How does a binder cover a surface where leucines and valines lie among charged side chains and exposed loops? Burying hydrocarbon is favorable, but any polar group stripped of water needs a new partner. We meet this problem on the sodium/calcium exchanger regulatory protein 1-like from Ptychodera flava, possibly just one domain of it.

The target sequence is: MAVLQKLAGVWELESNDNYEAILAELNVDHAERPRCIRKRPTAQIEVNGSSVNLKHTGPDFTVEQQITIGQDFELTDPHSMKIIPMTASVEDDKLVYRPKEKEAAVLDYVSYEIIEEKMVCTLIVKGANCKRIFRRL

Our starting binder is a nanobody: QVQLQESGGGLVQPGGSLRLSCAASGTIFSGDVMGWYRQAPGKERELVASILLFGETLYAESVEGRFTISRDNVKNTLYLQMNSLKPEDTAMYYCRDMVSDSWGQGTQVTVSS

Predicted complex (target, then binder):
Amino acid sequence: MAVLQKLAGVWELESNDNYEAILAELNVDHAERPRCIRKRPTAQIEVNGSSVNLKHTGPDFTVEQQITIGQDFELTDPHSMKIIPMTASVEDDKLVYRPKEKEAAVLDYVSYEIIEEKMVCTLIVKGANCKRIFRRL
Amino acid sequence: QVQLQESGGGLVQPGGSLRLSCAASGTIFSGDVMGWYRQAPGKERELVASILLFGETLYAESVEGRFTISRDNVKNTLYLQMNSLKPEDTAMYYCRDMVSDSWGQGTQVTVSS
């Protein structure tokens, strides 16, 4: 659980590696991809024991998820029309979550870890693999 | 398997507002990534607004600041709030589930004096 305490705080996206591949899997139009890649949303992480509140914020949206390690949860976005059953764990000093069933799930895998004082989010969507690098605010 | 039904279009004066709705149903939703597109007569269909993973939003430059995309999990409904409407916003507006590439039948928006 030590990684959860290290993740606590407010973070801003600093850079992406291979995010265009994710956008391609999501069928985002080519003309719009550069603007998506340039966006710098924030992530706010609050930790209470084995429970994590993860809040993503941009100019006109806020998404909040409550995650408890070792318990199933539903990936629920107040702006999402879909509920995806998820499993969360701590693996190799990473917070990891993935769908319980791969049917109809776009998202294959998400992890968060600390590398050299940065939060590195690994995101896999339909086989495309991306790293999103966040700096602490 | 996803069924999408748009509503809320109509005739409006320049400067006016409309709110489009897209009701989603069916046995499988790929509601993670949804968007609004529009097609004016004689033109190709173009992106207006979308919601991506984690709720990130994307707007065409021509509508940024005037249009707002949102959705309601309880109602399984995607919305497009359109403010400060201009004649060039006149088009058939379509809802899309972007991952499954499912489309609704469209709703007409006409902006004229």

Numbering runs sequentially along each chain, without an antibody scheme. None of these binders has been made or tested; structures and outcomes alike are computed. Each round modifies the best design so far and is compared with it.

## Round 1

Consider G31Y in CDR1, which is predicted to leave binding about the same. The glycine only grazes the target's S80, M81 and K82, whereas tyrosine rests against its I84. That added contact brings no evident benefit, so we keep glycine.

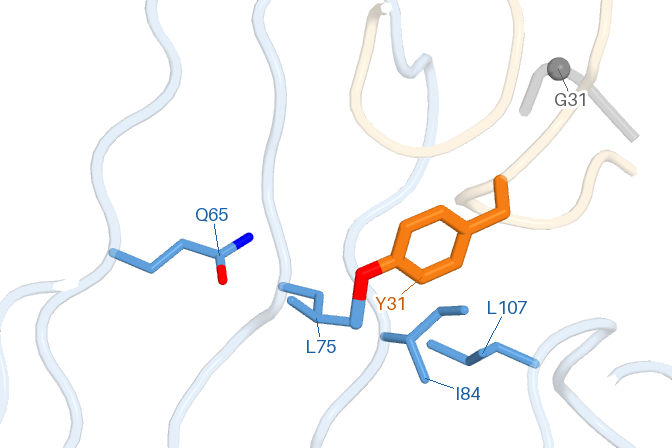
G31Y near target I84 and L107, with the old binder overlaid on the new pose; in close-ups, old side chains are gray, new ones orange and target residues blue. These views use one predicted model apiece and draw its polar contacts as dashes; a bond that most other predictions lack is treated as absent in the text.

## Round 2

F54P in CDR2 with V99Y in CDR3 seems to leave predicted affinity intact. Position 54 trades the target's H56 and L123 for L75 and D77, while tyrosine 99 keeps target V106 and adds E25 and K126. Gains and losses may cancel, and neither substitution is kept.

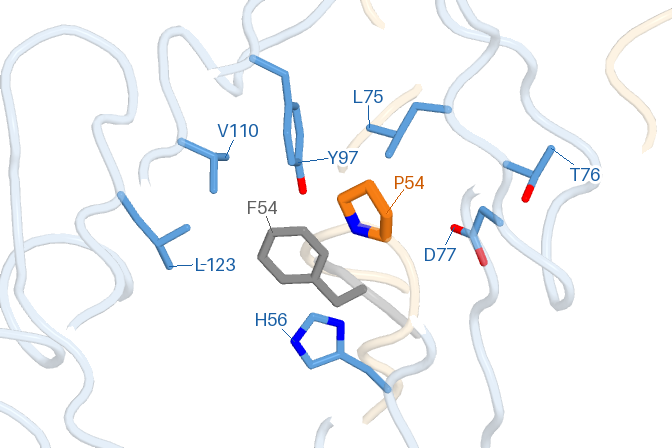
F54P with target H56, L75, D77 and L123.

## Round 3

With L53Y in CDR2, predicted binding is far weaker. Leucine lies against the target's L26, a natural hydrophobic pairing, but the tyrosine variant cannot be placed reliably. Perhaps the ring and its hydroxyl are too bulky here. Leucine stays.

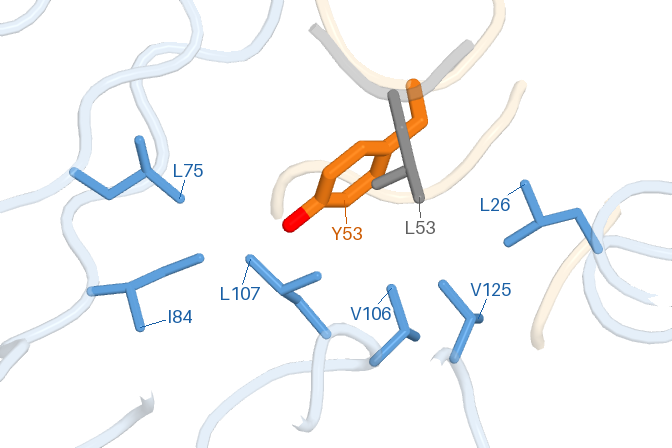
L53Y with target L26, V106 and L107.

## Round 4

The variant combining G55R in CDR2 and R96S in CDR3 shows poorer predicted binding. The original glycine skims target F61, V63 and D77, and the original arginine skims N27 and D29. With no dependable new pose, we cannot say which substitution is responsible, and we drop both.

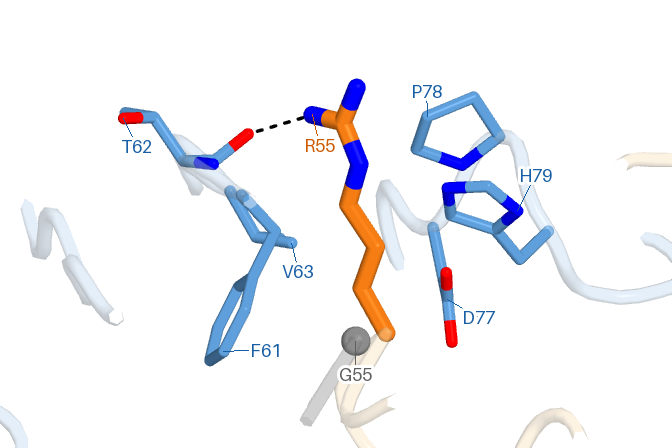
G55R with target F61, V63 and D77.

## Round 5

Next we model F54T, and it appears to impair binding severely. Phenylalanine presses on the target's H56 and L123; with threonine, the binder's placement is uncertain. Proline was tolerated here alongside V99Y, so losing the ring may not be the whole story. Threonine's polarity could matter, and we keep phenylalanine.

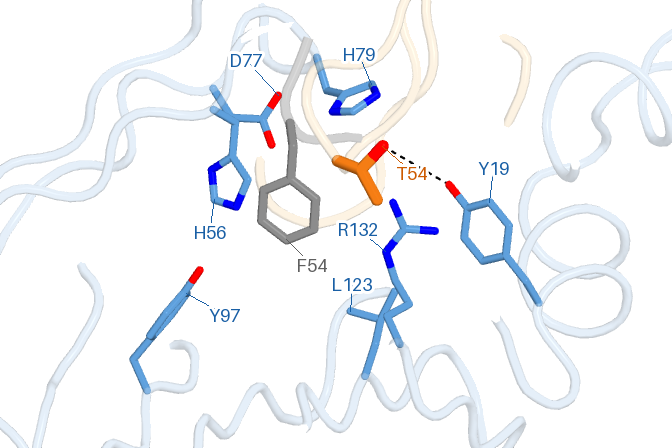
F54T with target H56 and L123.

## Round 6

With S30T in CDR1 and Y59W in CDR2, the binder plausibly binds better, according to the prediction. Serine 30 brushes target V106, and threonine finds no lasting partner. Tryptophan 59 preserves the backbone hydrogen bond to target R35 and adds one to D60, while the binder's F54 gains target L107. Tryptophan's ring NH suits a carboxylate, but neither substitution is isolated. Both go forward.

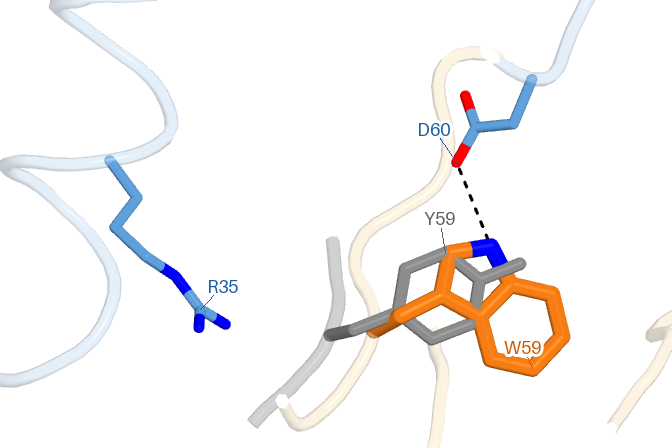
Y59W with target R35 and D60.

## Round 7

Consider F29L in CDR1 with T57L and L58Y in CDR2, which together are expected to worsen binding sharply. Beforehand, F29 touches target M81 and hydrogen-bonds through its backbone to K82, T57 does likewise to K39, and L58 rests on C36. Afterward, no trustworthy pose emerges to tell us which change matters. We discard the set.

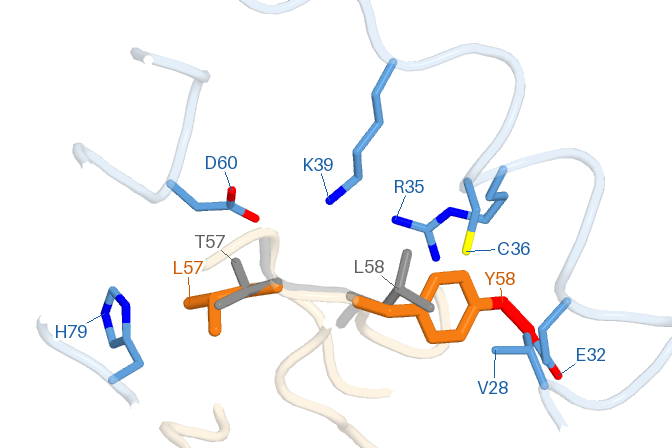
L58Y and T57L with target R35, C36, K39 and D60.

## Round 8

V33N in CDR1 seems to diminish predicted affinity. Valine, like the binder's L53, leans on target L26. The new pose is unclear, but an amide would presumably lose water there without finding a hydrogen-bond partner. Valine remains.

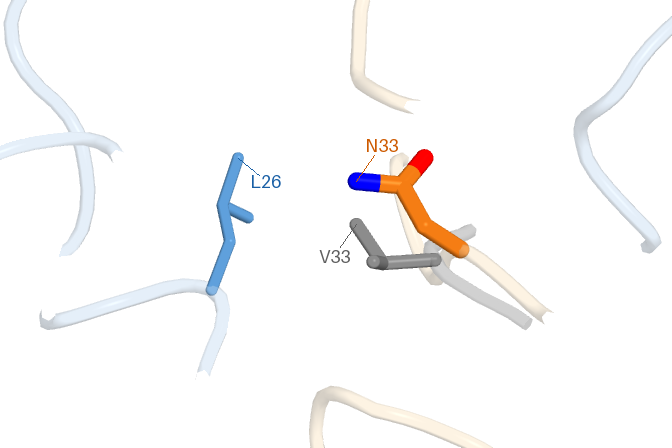
V33N beside target L26.

## Round 9

With F29L and T30Q in CDR1 and L53I in CDR2, predicted binding is stronger. Position 29 leaves target M81 and K82 for A104 and V106. Where threonine had no steady partner, glutamine 30 lies against target I84, P85, A104 and A105, and its backbone hydrogen-bonds to the backbones of A104 and V106. Position 53 moves from target L26 to V106.

The binder gives up hydrogen bonds from G55 to target D77 and from E56 to Y19, so CDR1's new grip may outweigh those losses. All three substitutions go forward, with the credit unassigned.

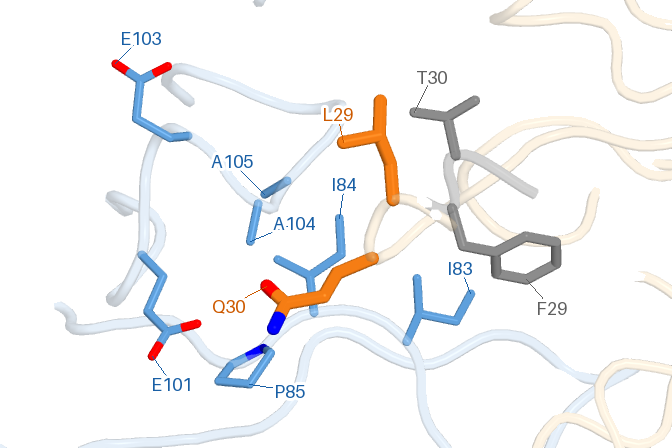
T30Q and F29L with target I84, P85, A104 and A105, the old binder overlaid on the new pose.

## Round 10

The L29F variant shows essentially unchanged predicted binding. Restored phenylalanine covers target A104 and V106 just as leucine does. Either hydrophobic side chain apparently serves, so F29L is unlikely to explain the previous gain. We stay with leucine.

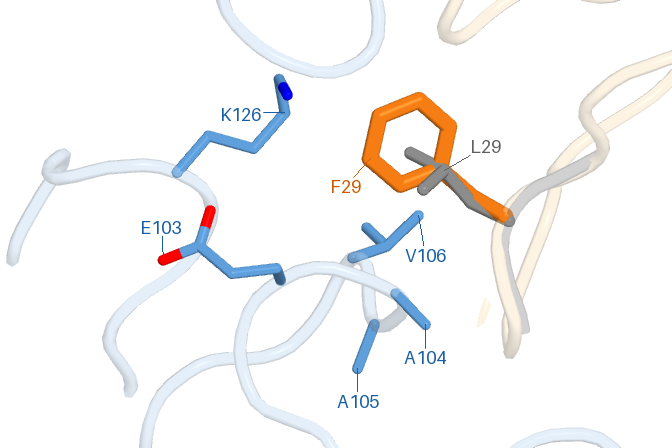
L29F with target A104 and V106.

## Round 11

Now we model R96K in CDR3, and it appears to impair binding. In the best design so far, arginine forms a salt bridge with target D29 and a hydrogen bond to the backbone of N27. Lysine scarcely reaches either. Positive charge alone seems insufficient, probably because arginine's broad guanidinium group can serve both partners. Arginine is retained.

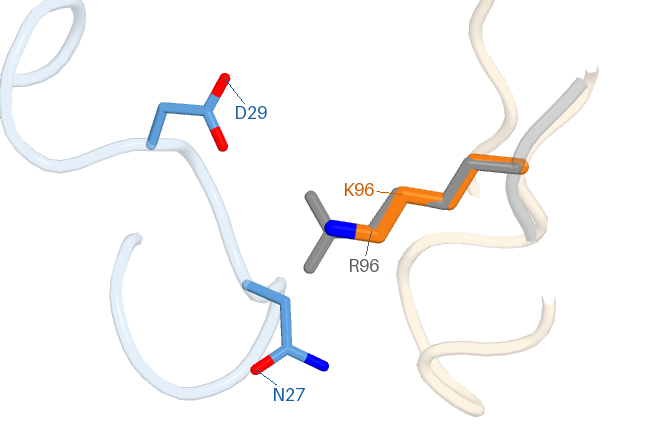
R96K with target N27 and D29.

## Round 12

With I53L, the binder plausibly binds better in the model. Isoleucine contacts target V106, whereas leucine returns to L26. These side chains are isomers, so the difference is presumably shape: branching farther from the backbone may fit better. We adopt leucine. Of the substitutions in round 9, T30Q now looks the likeliest source of the gain.

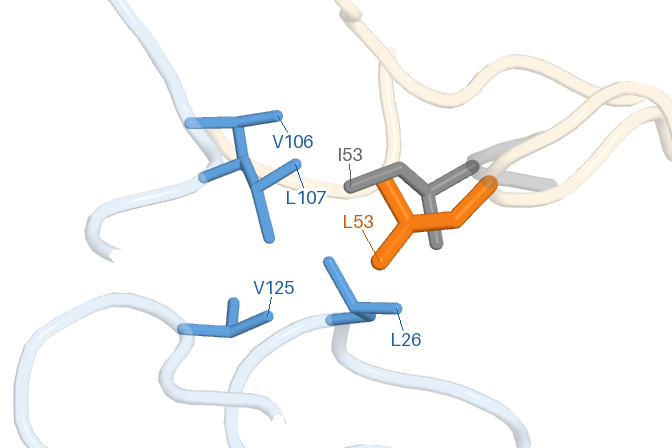
I53L with target L26 and V106.

## Round 13

Consider Q30G, which is predicted to worsen binding. Glutamine's packing and backbone bonds disappear, and glycine merely brushes target K82. The pose shifts, with the binder's L29 leaving target A104 and V106 to hydrogen-bond with K82. Glycine could form the same backbone bonds, so glutamine's side chain probably helps hold the loop in position. We keep it.

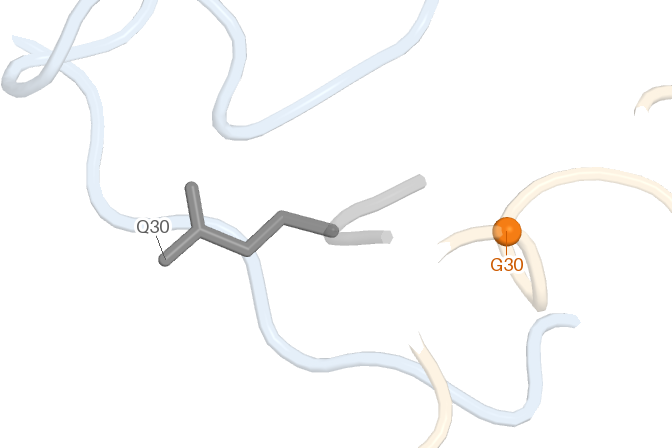
Q30G, with the old binder overlaid on the new pose and no target residue close enough to draw.

## Round 14

Q30R and G31L, with D101N in CDR3, seem to diminish predicted affinity greatly. Arginine 30 exchanges glutamine's contacts for a backbone hydrogen bond to target K82. Leucine 31 settles on target V106, which glycine only grazed, while the binder's L29 loses A104 and V106. Position 101 stays on the fringe of target N27. Disruption of CDR1 is a likely cause, though unisolated, and nothing is kept.

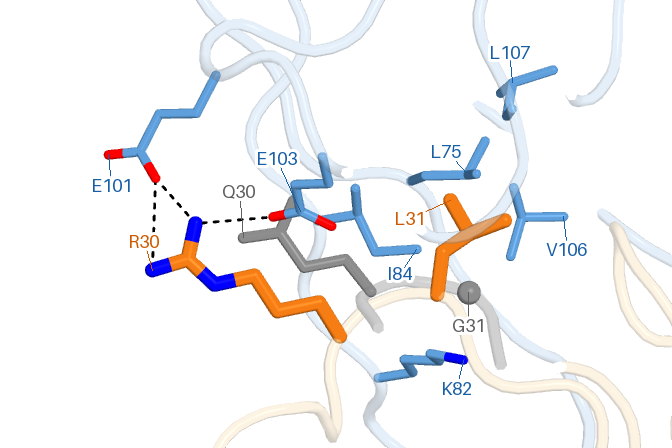
Q30R and G31L with target K82, I84 and V106.

## Round 15

With G31A alone, predicted binding is far weaker. Glycine lies lightly against target I83, I84 and V106, and alanine makes no stable contact. Its neighbors suffer: L29 loses target V106, and Q30 loses I84 and the backbone bond to A104. Tyrosine was tolerated here before CDR1 rearranged, so perhaps only the new arrangement needs glycine's small size or backbone freedom. Glycine stays.

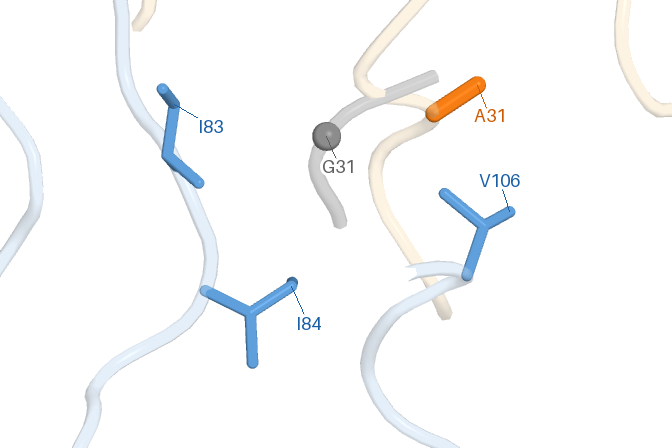
G31A with target I83, I84 and V106.

## Round 16

The variant pairing W59T with D101N shows much poorer predicted binding. Threonine keeps tryptophan's backbone bond to target R35, asparagine 101 loses a marginal contact with N27, and the binder's Q30 slips off P85. These modest changes do not explain so large a drop, and we cannot separate the substitutions. Both are dropped.

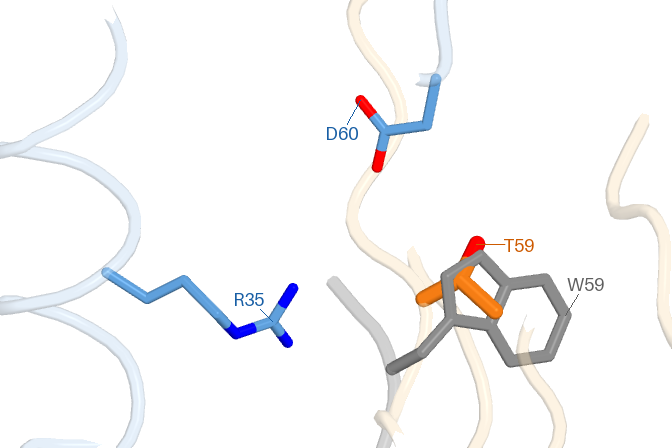
W59T with target R35 and D60.

## Round 17

Here we model L29R, G31M and L53N, and they appear to impair binding heavily. The binder takes a different pose. Position 29 leaves target A104 and V106 to hover near E74, T76 and I83. Methionine 31 rests on target L75, away from glycine's neighbors, and asparagine 53 abandons L26 for a hydrogen bond to the T76 backbone. Making two hydrophobic contacts polar while replacing the glycine plausibly undoes the fit. We keep none of them.

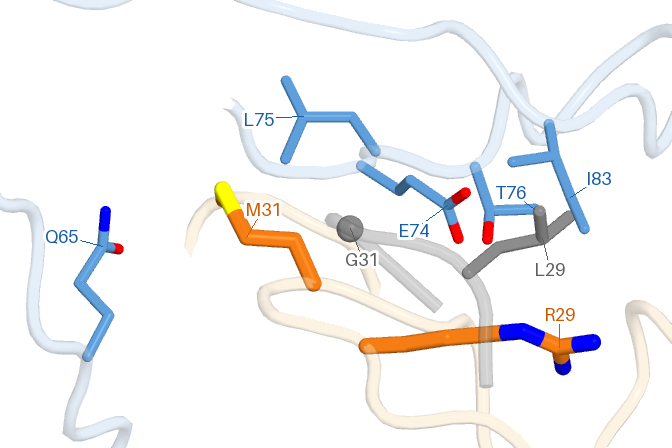
L29R and G31M with target E74, L75, T76 and I83, the old binder overlaid on the new pose.

## What this target wants

The best design overall comes from round 12: QVQLQESGGGLVQPGGSLRLSCAASGTILQGDVMGWYRQAPGKERELVASILLFGETLWAESVEGRFTISRDNVKNTLYLQMNSLKPEDTAMYYCRDMVSDSWGQGTQVTVSS

It differs from the start by F29L, S30Q and Y59W. It is predicted to bind far better, with moderate confidence in the modeled interface.

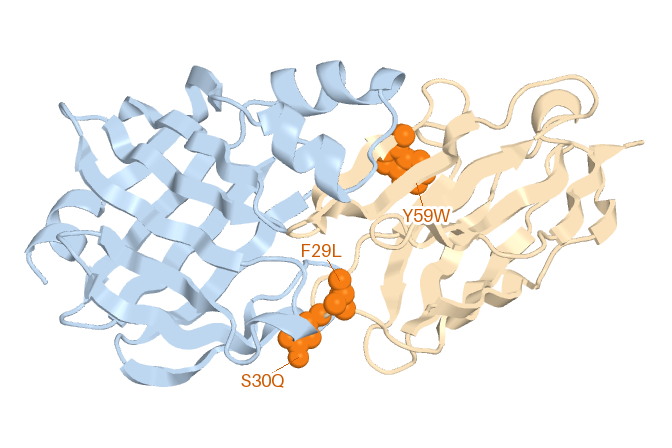
The final complex, with the target pale blue, the binder pale orange and side chains that differ from the start as orange spheres.

In CDR1, the predictions favor leucine or phenylalanine at 29 against target A104 and V106, glutamine at 30 reaching I84 and P85 while pairing backbones with A104 and V106, and glycine beside it at 31. Target L26 is best met by compact hydrophobic side chains, valine at 33 and leucine at 53. The binder's F54 covers target L75, L107 and L123.

On the polar side, they favor arginine at 96 for target N27 and D29. The binder's E56, T57 and W59 engage target K39, D60 and R35, although their individual contributions remain untested.

The predictions argue against asparagine at 33, tyrosine or isoleucine at 53, threonine at 54, lysine at 96 and glycine at 30. Once Q30 is in place, avoid even an added methyl group at 31.